# Changing a nanobody against ribosomal protein L29

The target is 50S ribosomal protein L29 from Bacillaceae: MKHNLSLMEQNTLSRLRREEQSLQLQLDSLGRRLHFLRRIKQTYSDRHTHDHYQKKMGDVLREMQHLHRKLMMNRSKQEAISGAEPVKEEA

The starting nanobody, numbered sequentially along its chain: QVQLVESGGGLVQPGGRLRLSCAASGFTFGPYYMQWYRQSPGTERELVAAIFIRDGKTDYGDSVKGRFTISRDNAKTTVYLEMNSLKPEDTATYYCSAFRLFEEYWGRGTQVTVSS

This is the structural model for those sequences.
């Protein structure tokens, strides 16, 4: 008689959940950096400073996109394990 | 679809107080941060306050520190701006904004007028 999740699947889910939490913390940190870069860019009027911080903001946004893709893949792996035993994940 | 709805603006005397609300809906993932900005005619938008949604840390514009407090509803993506010791120079349209998935979303704004 089958149970919801095997021990191996439970261990994998635990690792994925820890990784998800780490990705979320990194994304939160990058969002905070983006906020303060925007404040600095708005505070100074010279073009050189403006362009410099605009470039830095672009770099932050690209890293956030990268981490967001990793987060989506992680959540998909978790759904696959949960759906393999019983139905359902949520959205 | 993402929606931000501000409420709570109005006419108040100097020294008075108001509480603004911004209800956010339609996010698949909650925003990284939410903010209040304000703008008076003939001026550029000015940051009033920001809150980082997951850890609750805040940031305030220099002109409102100590008088305004930003907070959020624990269970929802609603943010509040408590405005105390209001001054005529606080008169402006107050806008709520949210940042998520590389886009910035804005509400329609709510008018705050501080006048005797």
């Amino acid at each position: 008689m089958k149970h919801n999740l095997s021990l191996m699947e439970q261990n994998t889910l635990s690792r994925l959940r820890r990784e998800e939490q780490s990705l979320q913390l990194q994304l939160d940190s990058l969002g905070r950096r983006l906020h303060f870069l925007r404040r600095i860019k708005q505070t100074y009027s010279d073009r050189h400073t403006h362009d410099h911080y605009q470039k830095k903001m672009g770099d932050v946004l690209r890293e956030m996109q990268h981490l967001h893709r990793k987060l989506m893949m992680n959540r998909s792996k978790q759904e696959a394990i949960s759906g393999a035993e019983p139905v359902k994940e949520e959205a | 679809q993402v929606q931000l709805v501000e409420s709570g603006g109005g006419l108040v005397q100097p020294g008075g107080r108001l509480r603004l609300s911004c209800a956010a809906s339609g996010f698949t993932f909650g925003p990284y941060y939410m903010q209040w900005y304000r703008q008076s005619p003939g001026t550029e938008r000015e940051l009033v306050a920001a809150i980082f949604i997951r850890d609750g840390k805040t940031d305030y514009g220099d002109s409102v520190k100590g008088r305004f407090t930003i907070s959020r509803d624990n269970a929802k993506t609603t943010v509040y701006l408590e405005m105390n010791s209001l001054k005529p120079e606080d008169t402006a349209t107050y806008y709520c904004s949210a940042f998520r998935l590389f886009e910035e979303y804005w509400g329609r704004g709510t008018q705050v007028t501080v006048s005797s």

Every structure here is computed, and every binding outcome is a prediction drawn from those structures, not a measurement.

1. Once K57→R/E104→L is introduced into the starting nanobody, the predicted interaction strengthens. In CDR2, R57 lies against target R32, which lysine only grazed, despite their like charges. In CDR3, L104 brushes target R38 as glutamate did. Binder L101 and F102 gain contact with target E90 and H68 respectively, while binder Q35 loses its hydrogen bond to target H35. Added packing may explain the gain. This variant becomes the template, the design we build on.

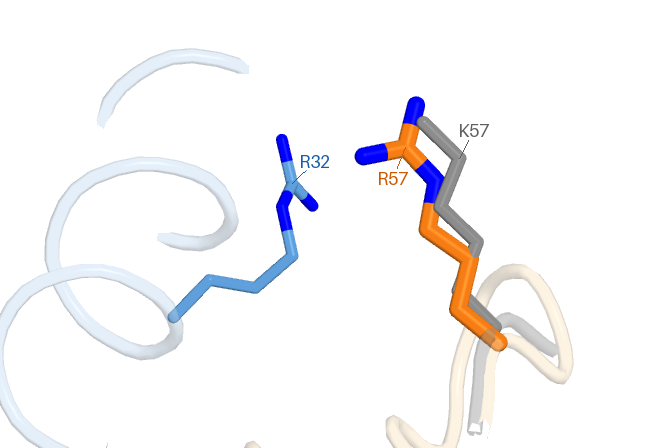
K57→R beside target R32, with the old side chain gray, the new one orange and target residues blue. Dashes in these pictures mark polar contacts in a single prediction; the text counts only contacts that most of the models share.

2. D55→G/F99→Y yields a much looser predicted binder, with no reliable pose. In the template, D55 of CDR2 forms a salt bridge with target R32, and F99 of CDR3 rests on target L34, L61 and M64. Glycine removes the charge and tyrosine brings a hydroxyl to a greasy patch, so either could be responsible.

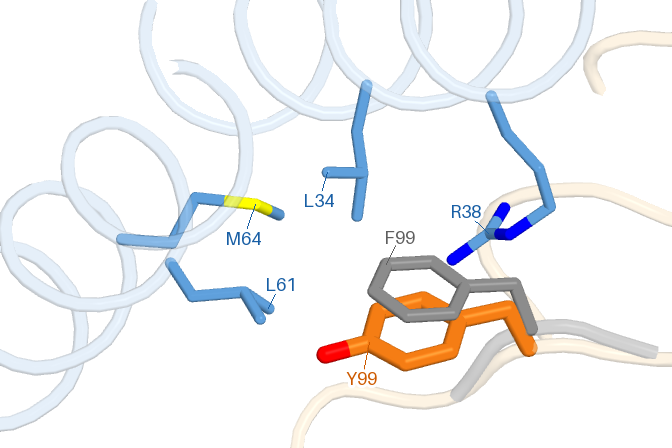
F99→Y overlaid on the template's pose, with target L34, R38, L61 and M64.

3. Y33→L/L104→Q leaves the modelled hold far looser than the template's, and the binder cannot be placed with confidence. Y33 of CDR1 covers target G31 and H35 and hydrogen-bonds to R38. Leucine offers neither its flat ring nor its hydroxyl. That seems the likelier cost, since position 104 has little contact to lose.

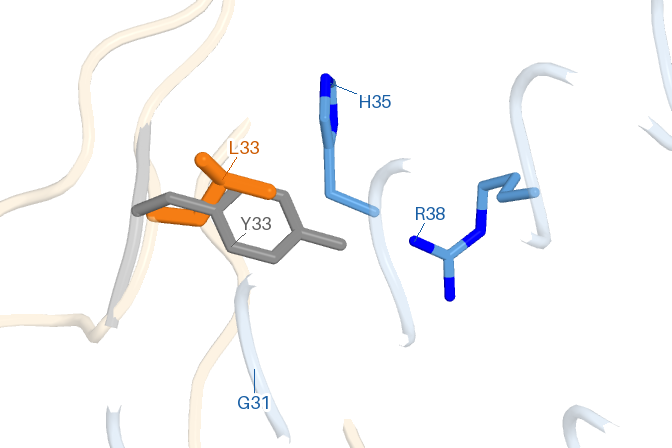
Y33→L overlaid on the template's pose, with target G31, H35 and R38.

4. So, G30→I/R100→V versus the template: the variant is predicted to bind tighter. In CDR1, I30 reaches target E90, near the chain's end, where glycine had no steady contact. In CDR3, V100 gives up arginine's salt bridge to that same E90, and binder L101 leaves it too. The bridge appears dispensable, though these contacts hardly explain a gain. Both changes enter the template.

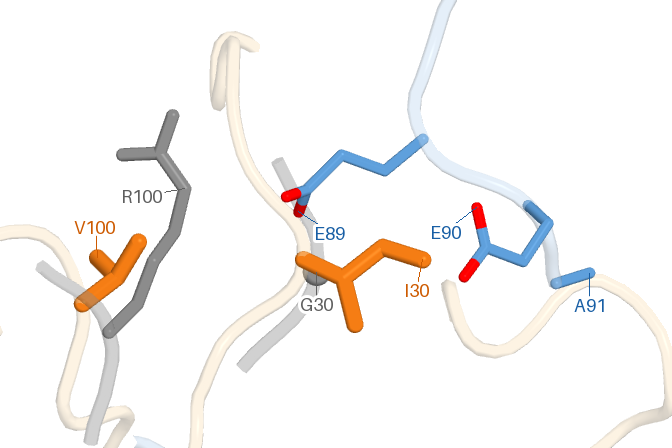
G30→I/R100→V with target E89, E90 and A91.

5. With I30→E/Q35→H in place, we expect much worse binding, and no dependable pose emerges. Glutamate puts a negative charge where binder I30 met the acidic target E90. The other CDR1 change sets a rigid ring where binder Q35 just reached target H35. Repulsion and crowding are both possible.

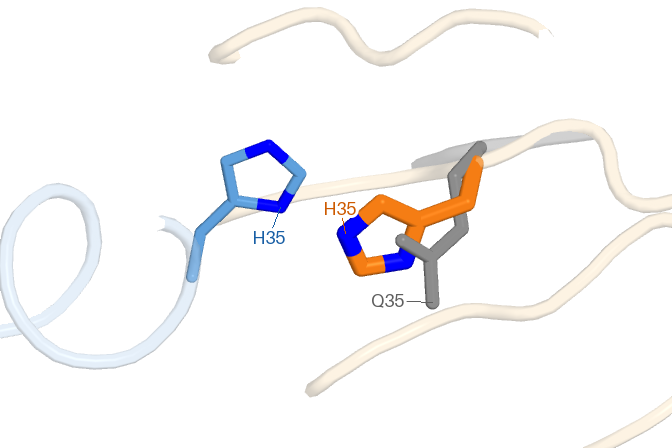
Binder Q35→H overlaid on the template's pose, beside target H35.

6. F52→V/R57→K sharply weakens predicted affinity and leaves the pose uncertain. F52 of CDR2 spreads across target R32, H35 and F36, a surface that valine is probably too small to cover. Lysine replaces the arginine lying against target R32, but the starting design docked with K57, so suspicion falls mainly on the lost ring.

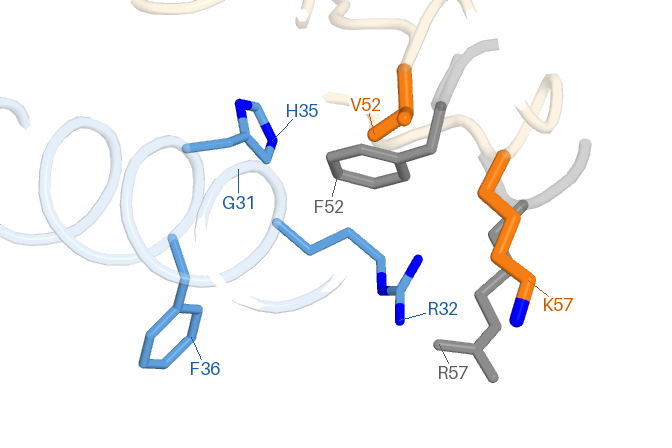
F52→V/R57→K with target G31, R32, H35 and F36.

7. Once F27→M/R57→A is introduced, the computed interaction strengthens. Position 27 in CDR1 has no steady target contact with either side chain. A57 only skims target R32, and binder D59 loses some packing against target H35. Removing a positive charge beside R32 may help, which would suggest that arginine was tolerated in variant 1 without being needed. We carry both changes forward in the template.

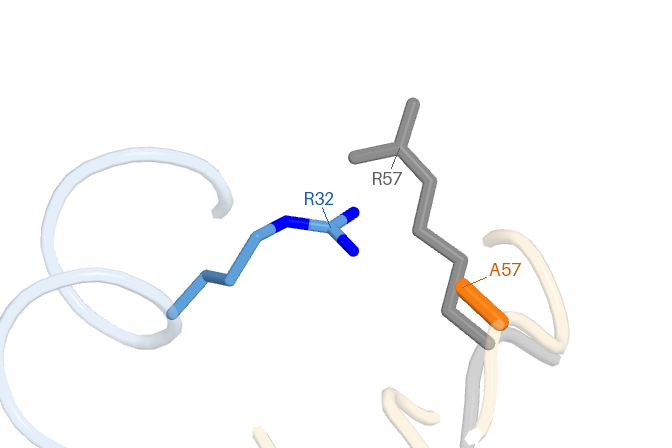
R57→A beside target R32.

8. D55→N/F102→G yields a far looser predicted binder, whose position on the target is unresolved. Asparagine keeps roughly the shape of D55 but lacks the charge that pairs with target R32. Glycine strips CDR3 of the ring lying on target M64, Q65 and H68. Two separate anchors change, and we cannot divide the cost between them.

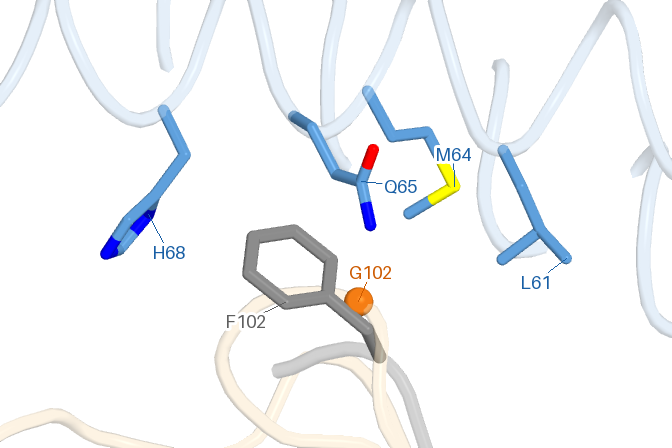
F102→G with target L61, M64, Q65 and H68.

9. F102→Y/L104→E leaves the modelled hold much looser. Y102 keeps target Q65 and H68 but loses M64, perhaps because its hydroxyl shifts the ring. L104, which by now packs against target R38, gives way to a glutamate that forms a salt bridge with it. A new charge pair is evidently no guarantee of a better prediction.

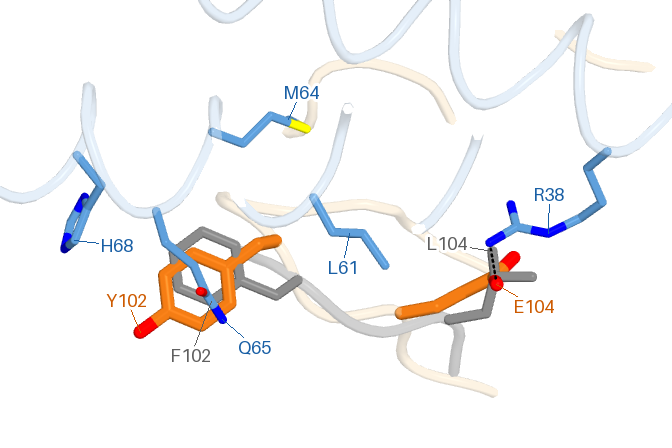
F102→Y/L104→E with target R38, L61, M64, Q65 and H68.

10. So, L101→M/L104→F versus the template: the variant is predicted to bind more weakly. M101 meets target H68 as leucine did, and F104 adds target L34 to its contact with R38. Binder D59 regains packing on target H35, but binder Y33 loses its hydrogen bond to R38. The larger ring may disturb that bond, although the methionine could also contribute.

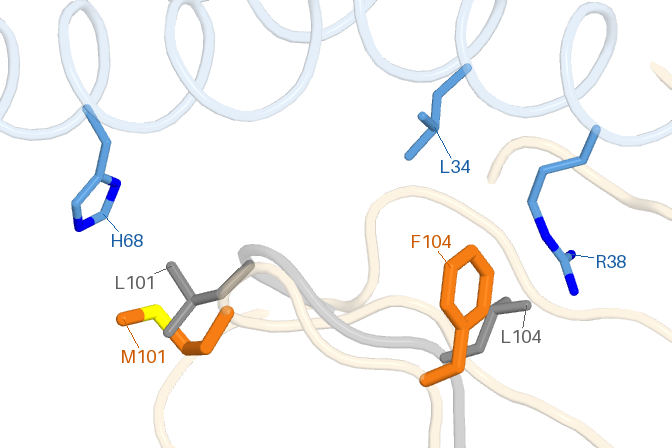
L101→M/L104→F with target L34, R38 and H68.

11. With F99→W/F102→M in place, the binder is expected to do far worse. W99 keeps target L34 but trades M64 for L61, while M102 retains Q65 and loses M64 and H68. Binder Y33 and L104 lose their hydrogen bond and packing, respectively, with target R38. A new bond from the backbone of binder Y60 to target R39 apparently cannot offset this poorer fit.

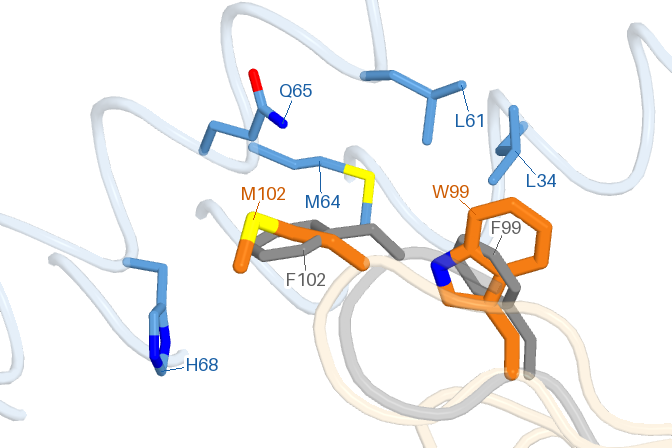
F99→W/F102→M with target L34, L61, M64, Q65 and H68.

12. Y33→E/D55→F greatly weakens predicted affinity, and there is no trustworthy pose. Glutamate could in principle pair with target R38, but it cannot cover G31 and H35 as tyrosine does. Phenylalanine at 55, meanwhile, cannot form the salt bridge with target R32. Either loss might suffice.

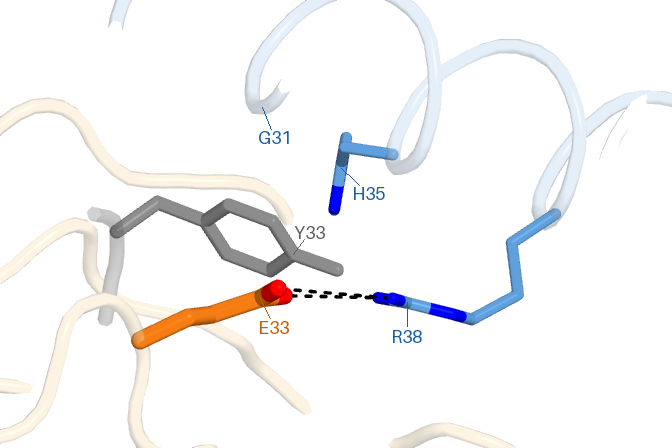
Y33→E with target G31, H35 and R38.

13. Once D55→H/D59→I is introduced, the predicted interaction weakens severely, with no convincing placement. Both CDR2 aspartates face target arginines: D55 pairs with R32 and D59 with R39. D59 also hydrogen-bonds to target H35 and touches F36. Removing both acids probably leaves this basic face without its charge partners.

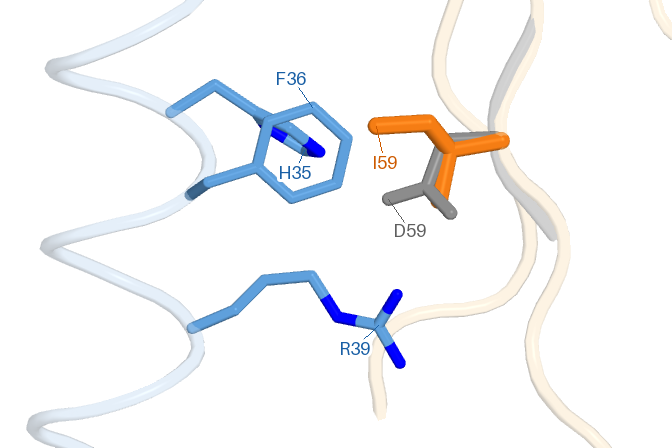
D59→I overlaid on the template's pose, with target H35, F36 and R39.

14. R54→M/L101→N yields a much looser binder in the model. In CDR2, M54 still touches target D28 but loses arginine's salt bridge to it, along with the contact to Q24. In CDR3, the small, polar N101 no longer holds target H68. Both a charge pair and a packing contact disappear, and both may matter.

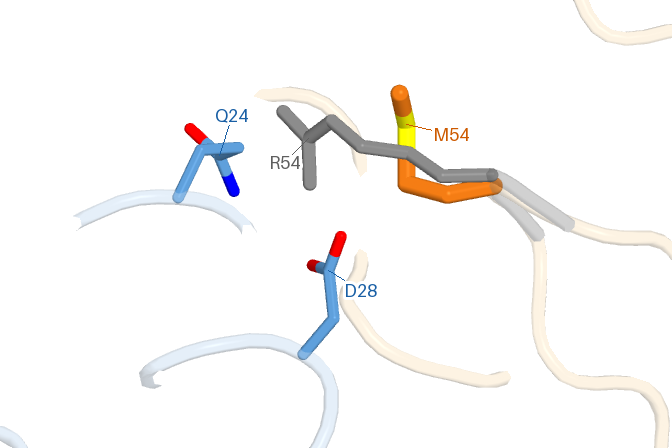
R54→M with target Q24 and D28.

15. F99→W/L101→I leaves the predicted hold far looser. I101 preserves the contact with target H68, while W99 again exchanges target M64 for L61. Seeing that shift with two different partner changes suggests that tryptophan fits this hydrophobic patch poorly, though it is never tested alone.

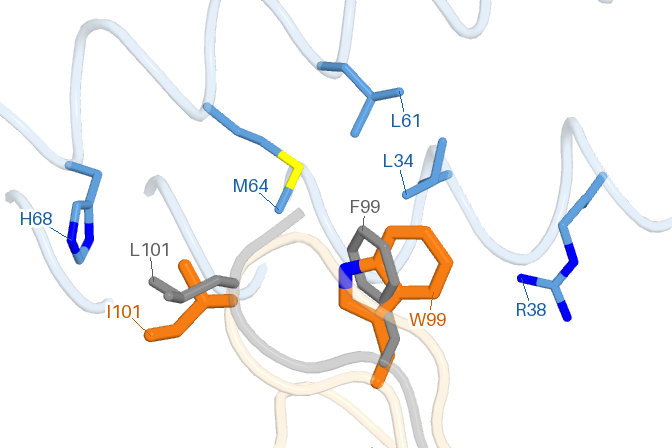
F99→W/L101→I with target L34, R38, L61, M64 and H68.

16. So, F29→Y/D59→A versus the template: the variant is predicted to bind more weakly. In CDR1, Y29 keeps target H68 but loses M72. A59 keeps target F36 but loses the hydrogen bond to H35 and the salt bridge to R39. Binder Q35 and A50 pick up contacts with target H35, while binder Y33 leaves target G31 and framework L47 leaves target H35. The new contacts seem only partial compensation.

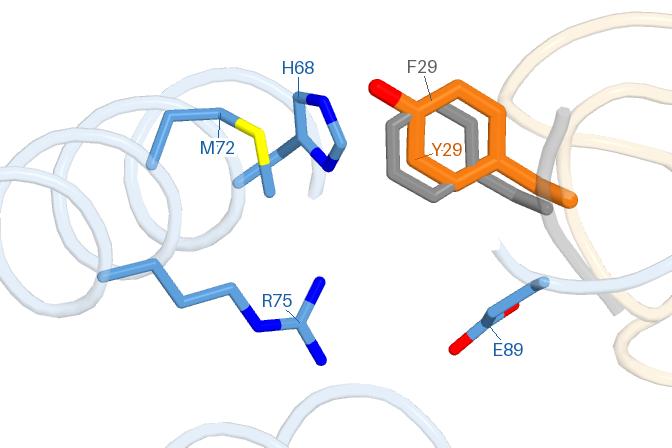
F29→Y with target H68, M72, R75 and E89.

The best design is variant 7, with a confidently modelled interface and far better predicted binding than the start. It differs from the start by F27→M/G30→I/K57→A/R100→V/E104→L.

Its sequence is: QVQLVESGGGLVQPGGRLRLSCAASGMTFIPYYMQWYRQSPGTERELVAAIFIRDGATDYGDSVKGRFTISRDNAKTTVYLEMNSLKPEDTATYYCSAFVLFELYWGRGTQVTVSS

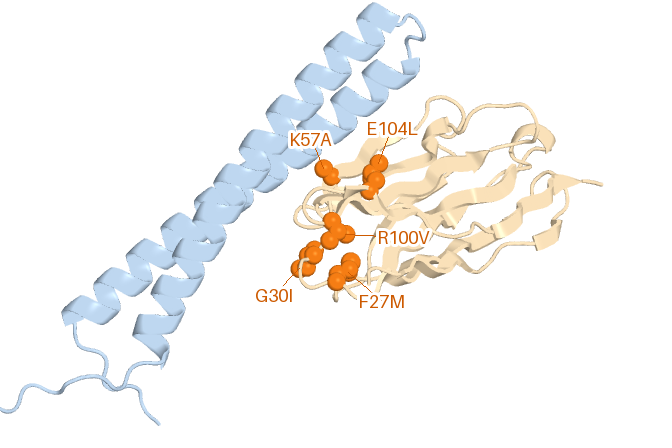
The whole final complex, with the target pale blue, the binder pale orange and the side chains that differ from the start as orange spheres.

What does this helical site want? Because the changes come in pairs, preferences at single positions remain inferences. The predictions favor complementary charges in CDR2: R54 against target D28, D55 against R32, and D59 against R39 and H35, with a small neutral residue at 57. They favor aromatic cover nearby, with binder F52 over target R32, H35 and F36, and Y33 over G31 and H35, bonding to R38.

Along the hydrophobic stretch, they favor phenylalanine at binder 99 for target L34 and M64, at 102 for M64, Q65 and H68, and at 29 for H68 and M72. Leucines suit 101 and 104, against target H68 and R38. Three positions that are never varied complete the interface: binder Y32 rests on target L27 and M64, framework L47 rests on H35 and R39, and framework Y37 hydrogen-bonds to Q42.

The predictions argue against removing the CDR2 salt bridges, shrinking the contact rings, adding hydroxyls to the phenylalanines at 29, 99 and 102, or adding bulk at 99 and 104. The predicted gains all come from changes at the edges of the interface, with its core residues left in place.